Client: A tryptophan sits among the helices at this site on my target, a TIGR02453 family protein from Polynucleobacter. What does a binder need there?

The target sequence is: MSDFNGFSPKAFQFLEDLTDNQNRVWFAEHRSEYEEFVREPMKRFTEALSNTLSNKDIPLWGDPKKSLFRINRDARFSKAKHPYNMHASGLFTRTGDKHSPGVLYFRLDPLGSRCAAGYLQPETHILKKLRQGILDNPKAWLLIEKSLKRKGYELDYSHTLARIPRGFVDVPKEIESAIKLKGWIVRKQLPRSIICSKGLVNEVADFAKDMLPLLSFGWLHIQ

My starting minibinder, 65 residues long, is: MKYSFKIPKNIEVVSDFYLFLESLVKDLPELKKSAKSAVKKSKSNEKHFHVSSSNYKRLMKYLYK

The two are predicted to dock like this:
Amino acid sequence: MSDFNGFSPKAFQFLEDLTDNQNRVWFAEHRSEYEEFVREPMKRFTEALSNTLSNKDIPLWGDPKKSLFRINRDARFSKAKHPYNMHASGLFTRTGDKHSPGVLYFRLDPLGSRCAAGYLQPETHILKKLRQGILDNPKAWLLIEKSLKRKGYELDYSHTLARIPRGFVDVPKEIESAIKLKGWIVRKQLPRSIICSKGLVNEVADFAKDMLPLLSFGWLHIQ
Amino acid sequence: MKYSFKIPKNIEVVSDFYLFLESLVKDLPELKKSAKSAVKKSKSNEKHFHVSSSNYKRLMKYLYK
């Protein structure tokens, strides 16, 4: 049994200080704080959560070496003067590979920690299959949305196409908005009191369990 | 009200279909009869794949307990 007793509040202090000190000299001087309060706890969290998910028969896992995003920003995509991410995060998937579709995401962030699940920027060919799944099984999709609402979750409709994509004809009115989604995303905010507690791992595992109808609907249609 | 599930044509996805049914019916128990029917239809498309599937076994335990 892996024990993870929650993050130290010093994890948030480091990330807040990093936000205010976006330069390589400062980071080098404070690397030991990063390692102790952010990076190593993220690895232990990843192990503990993966063990808990396995014990609950939830087919998602992460590897502490490969499933966590680096703190350094990718130079190819960085347009700002921010060499470091101001959060720490990771992905849990069926294969442990961050590129596998259908994910559980965790983010340690001083501006608001959260977990999320779904199909979070799927490749075009995957998104086409996800859309076809809704069109093929519209009543099942609506029942997934009903289940999410009953549990207090909302699917994120903030990123949609303006029109129904080409190749999707005779779309019932009740699923038009879902067909337009650019990805399927459900988020849960995690207060610092939860992040810094023994209950964190179970809280995220319970969220993953609640997302299984959505995740498995996608998995069965993208094959 | 009618609950319909379109049966997967590809046998390799049936494990995910069983997981979907189990997880959805746990949240919406009124769907148990529809899930039983969907499982029966999916089983008629099997060749030799599903005898040992843990998702099938778990779903059958849940549906018939």

Consultant: Every structure and outcome I describe is computed, with nothing measured. That tryptophan, W219, belongs to a largely hydrophobic patch with the target's L143, I144, P213, F217 and L220. The binder's first helix covers it with V13, F17, L19, F20 and L24. Around it, binder D16, D27 and E30 form salt bridges to basic target residues.

Client: The first round is F5L, in the binder's opening loop, where F5 only grazes target A140. How well does it bind afterward?

Consultant: Probably far less well than before. The variant has no reliable placement on the target. So faint a contact hardly explains that, though the ring may support the binder's own fold.

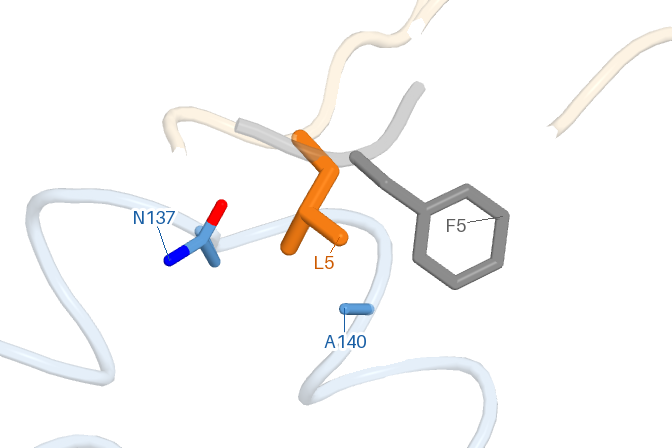
F5L near target N137 and A140, overlaid on the earlier pose, with the old side chain gray, the new one orange and target residues blue. Each close-up shows one of several predicted models, with close polar atoms joined by dashes; the description keeps to bonds found in a majority of the models.

Client: Binder S44, in helix 2, has no steady contact with the target. In the model, does S44N tighten or loosen the complex?

Consultant: It tightens the modelled complex, so this becomes the current lead. N44 makes no lasting contact either, which leaves the gain unexplained.

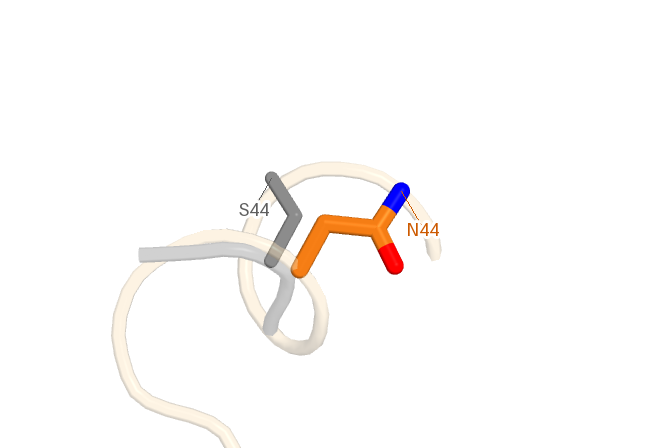
S44N, with no target residue close enough to draw.

Client: Binder N10, in the opening loop, has no regular partner on the target. Would N10K be preferred over the current lead?

Consultant: Yes, it is predicted to bind better, and N10K joins S44N in the lead. K10 hydrogen bonds to the backbone of Q223, the target's last residue. The longer lysine plausibly reaches a backbone oxygen that asparagine cannot.

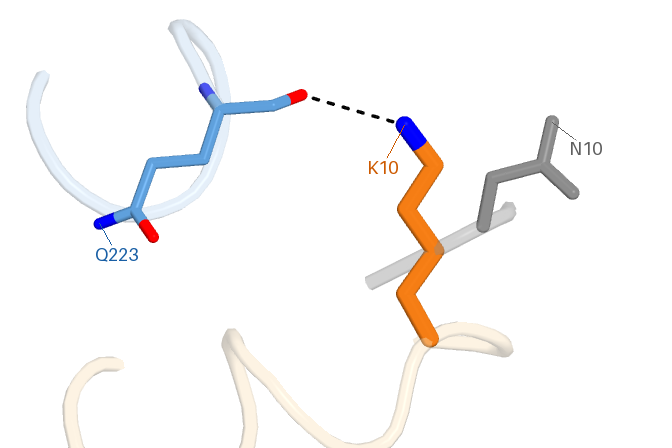
N10K beside target Q223.

Client: I'm thinking about K26E in helix 1, where the lysine holds no steady target contact. Worth it?

Consultant: Probably not; binding is predicted to fall sharply, and no dependable complex emerges. Reversing a charge beside the binder's acidic D27 and E30 may be unfavorable, but direct contacts don't account for it.

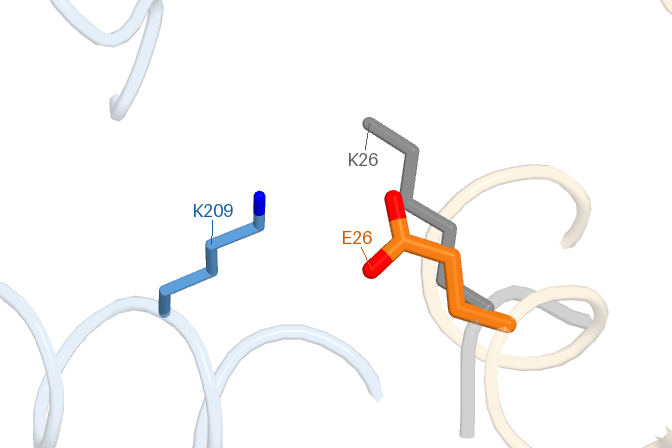
K26E near target K209.

Client: Binder V13, in helix 1, rests against target L220 and Q223. How is binding after V13S?

Consultant: Probably much weaker. The model cannot place this variant with confidence. Serine is small and polar, so it may give up valine's packing against L220 without supplying anything in exchange.

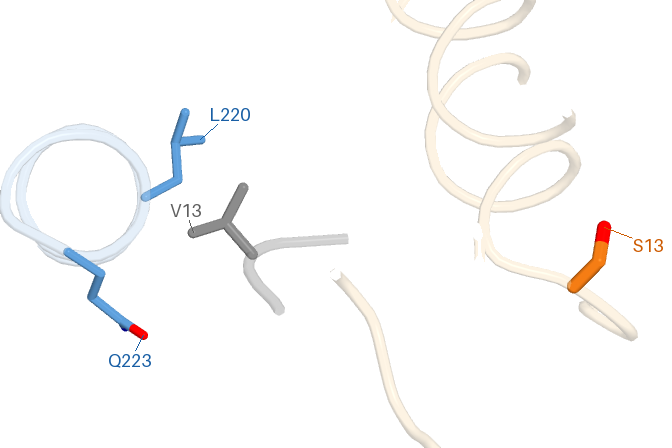
V13S overlaid on the earlier pose, with target L220 and Q223.

Client: E46 lies in a binder loop without consistent target contact. Does E46K make the modelled complex tighter or looser?

Consultant: Much looser, with no trustworthy bound arrangement predicted. The contacts offer no reason, although a charge reversal could disturb the binder internally.

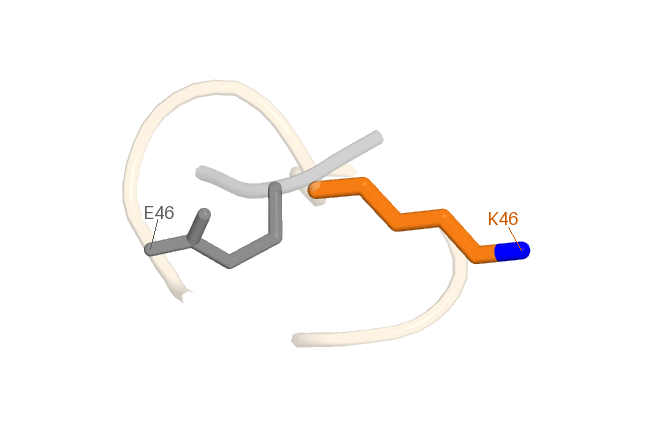
E46K overlaid on the earlier pose, with no target residue near enough to show.

Client: Would N55D be preferred over the current lead? That asparagine, in binder helix 3, doesn't steadily touch the target.

Consultant: No, the lead is expected to bind far better. D55 finds no partner either, and binder R58 loses its contact with target D57. Perhaps the new negative charge diverts the nearby arginine.

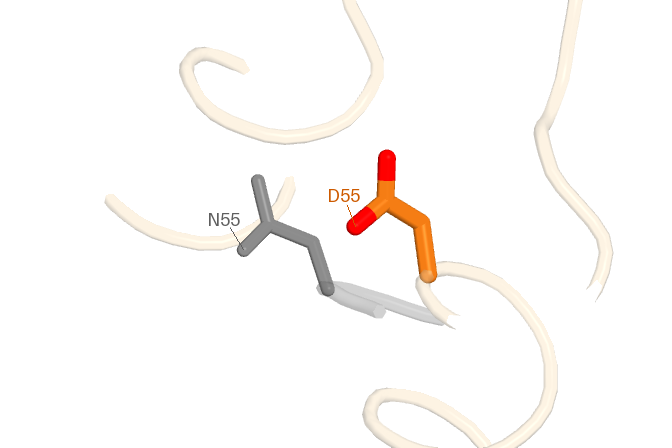
N55D, with the old binder overlaid on the new pose and no target residue close enough to draw.

Client: Is S4D worth making? S4 is in the opening loop and has no stable target contact.

Consultant: Not for binding; little change is expected, so the lead keeps serine. D4 also has no steady partner. Binder D16 loses its hydrogen bond to target Q223, which suggests that bond is dispensable.

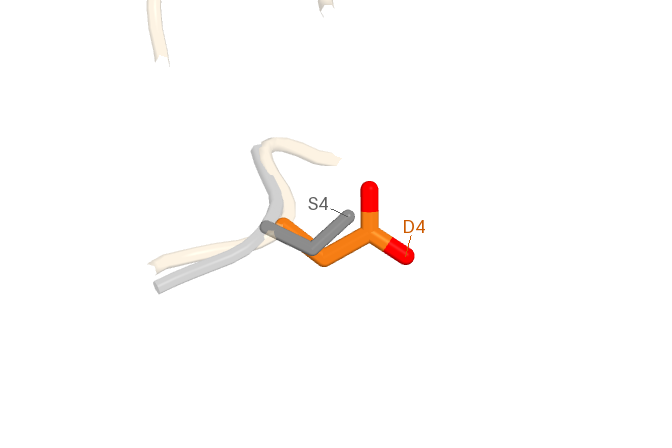
S4D, with no target residue within drawing range.

Client: Binder L28, in the loop after helix 1, nestles against target L143, K146, S147 and R150. How well does L28Q bind?

Consultant: Probably far worse than the lead. Q28 touches L143 and hydrogen bonds to its backbone, but leaves the other partners. Binder K10 also loses its bond to target Q223, V13 its contact with L220, and F20 trades P213 for S216. A new hydrogen bond seems poor compensation for leucine's nonpolar fit, which likely includes the hydrocarbon stems of K146 and R150.

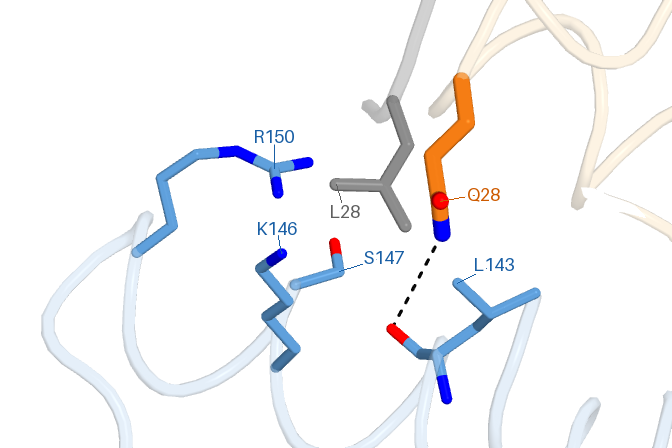
L28Q among target L143, K146, S147 and R150.

Client: In helix 1, binder L19 lies against target P59, L212, S216 and W219. Does L19K tighten or loosen things in the model?

Consultant: It greatly loosens the predicted complex, leaving no convincing placement. The likely cost is burying a charge against proline, leucine and tryptophan, a surface much better suited to a hydrophobic side chain.

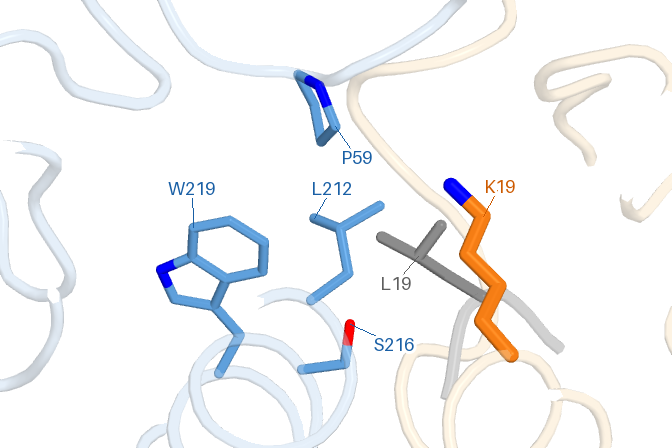
L19K with target P59, L212, S216 and W219.

Client: Binder P29 begins helix 2 and just brushes target R150. Would P29W engage the target better than the current lead?

Consultant: No, predicted binding strongly favors the lead, and the variant's position is uncertain. Proline may set the turn that presents binder L28 and E30, or tryptophan may simply be too bulky.

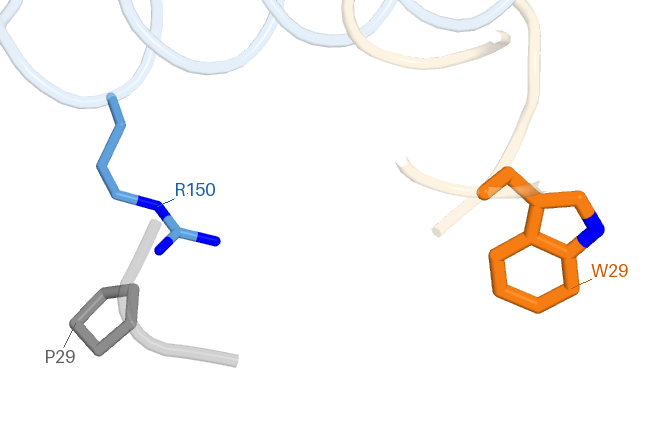
P29W overlaid on the earlier pose, beside target R150.

Client: What about F17M, where the helix 1 phenylalanine presses on target L220? Is that mutation worthwhile?

Consultant: Probably not; a large drop in binding is predicted. M17 scarcely reaches L220. Binder K6 gains contact with target D136 and a backbone hydrogen bond to N137, and binder D27 bonds to target S147, but these don't make up the loss. The broad, rigid ring apparently covers L220 better than flexible methionine.

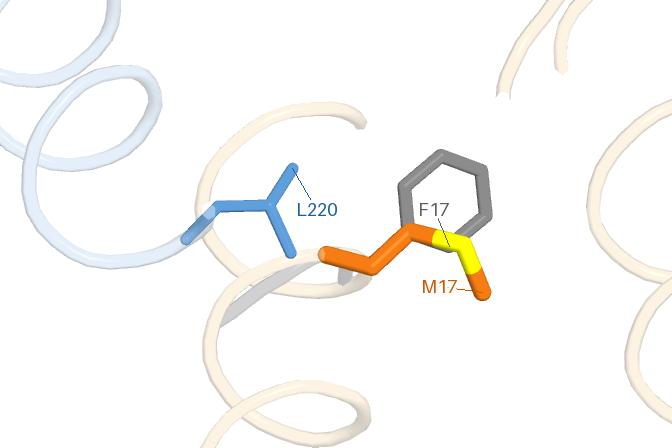
F17M beside target L220.

Client: Back to binder V13 and its contacts with target L220 and Q223. After V13D, how well does it bind?

Consultant: Probably about as well as before, so valine stays. D13 makes a backbone hydrogen bond to Q223, as does binder E12, while K10 loses its own bond there. Binder I11 now meets target L220, and binder P8 meets target H221. Valine is therefore not essential: this rearrangement may repay the lost packing, though why serine doesn't manage the same is unclear.

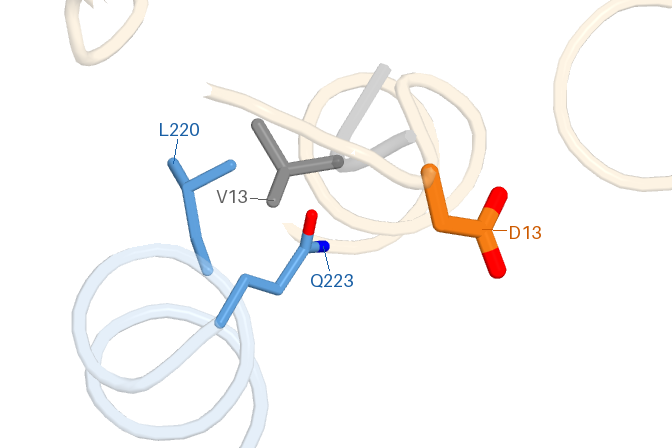
V13D with target L220 and Q223.

Client: Binder S23, in helix 1, sits against target L212 and P213. Does S23E tighten the computed complex or loosen it?

Consultant: It loosens it severely in the model, and no clear binding mode remains. Glutamate is probably too large and too charged for that close, nonpolar spot.

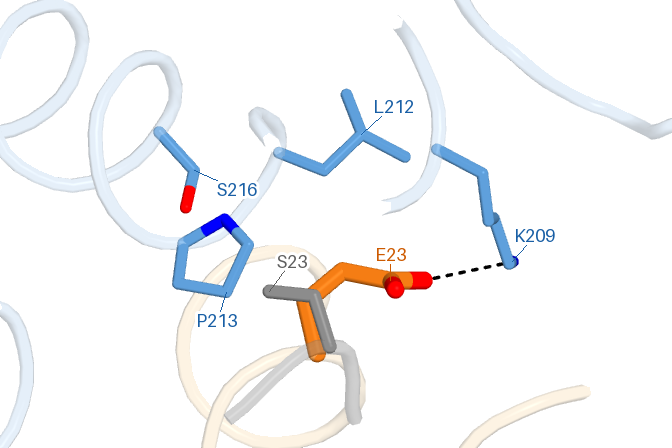
S23E with target K209, L212, P213 and S216.

Client: Would L28I be preferred over the current lead, whose leucine touches target L143, K146, S147 and R150?

Consultant: No; they are predicted to bind about equally, and leucine stays. I28 keeps the same partners, although binder E30 loses its salt bridge to target K146. Taken with L28Q, this suggests that hydrophobic bulk matters more here than exact branching.

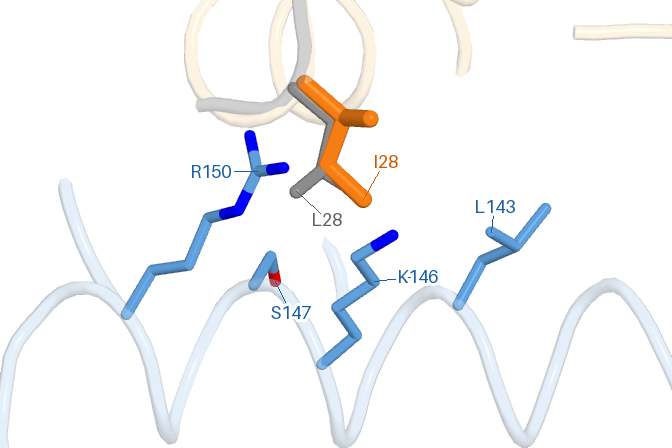
L28I among target L143, K146, S147 and R150.

Client: I'm considering K6S in the opening loop, where the lysine leans on target N137. Worth it?

Consultant: Probably not; binding is predicted to fall steeply, with no well-defined complex. Lysine's long side chain may help hold the loop against the target in a way short serine cannot.

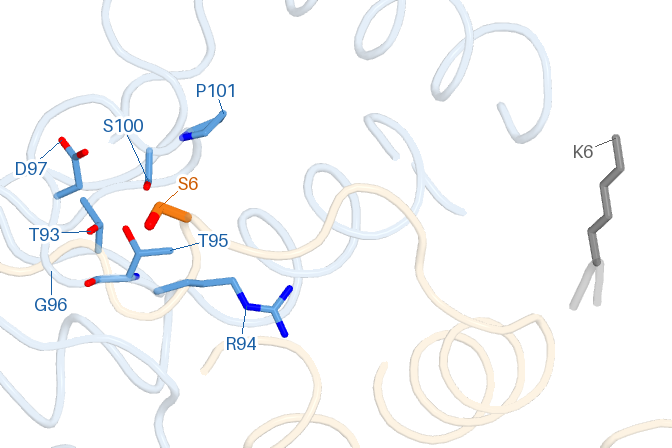
K6S overlaid on the earlier pose, with target residues including T93, R94, D97 and S100.

Client: Which design comes out best overall?

Consultant: The one carrying S44N and N10K. It is predicted to bind far better than the starting design, and its interface is modelled with confidence.

Its sequence is: MKYSFKIPKKIEVVSDFYLFLESLVKDLPELKKSAKSAVKKSKNNEKHFHVSSSNYKRLMKYLYK

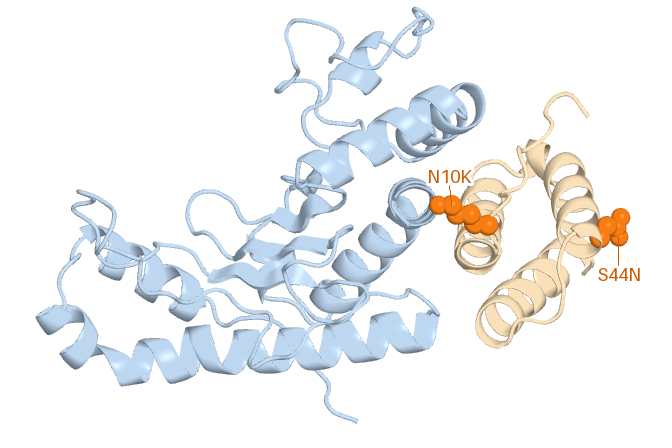
The whole final complex, with the target pale blue, the binder pale orange and the side chains from N10K and S44N as orange spheres.

Client: So what does this target want from a binder?

Consultant: The predictions favor a hydrophobic face on helix 1. That means leucine at binder position 19 against target W219, an aromatic ring at 17 over L220, and a small residue at 23 beside L212 and P213. Just past the helix, position 28 suits leucine or isoleucine. Position 13 accepts valine, or aspartate with rearranged contacts, but not serine. Binder F20 covers target I144, P213, F217 and L220, while binder Y3, L24 and L31 gather on target L143, though no round tests those positions.

Around that core, the favored design has K10 reaching the backbone of target Q223 and K6 against target N137, along with asparagine at 44, whose benefit is unexplained. It also keeps salt bridges from binder D16, D27 and E30 to target R94, K151 and the K146 and R150 pair, respectively.

The predictions argue against lysine at 19, glutamate at 23, glutamine at 28 and a bulky replacement for P29. They also counsel caution at binder F5, K26, E46 and N55, where mutations sharply reduce predicted binding even though those residues hardly touch the target.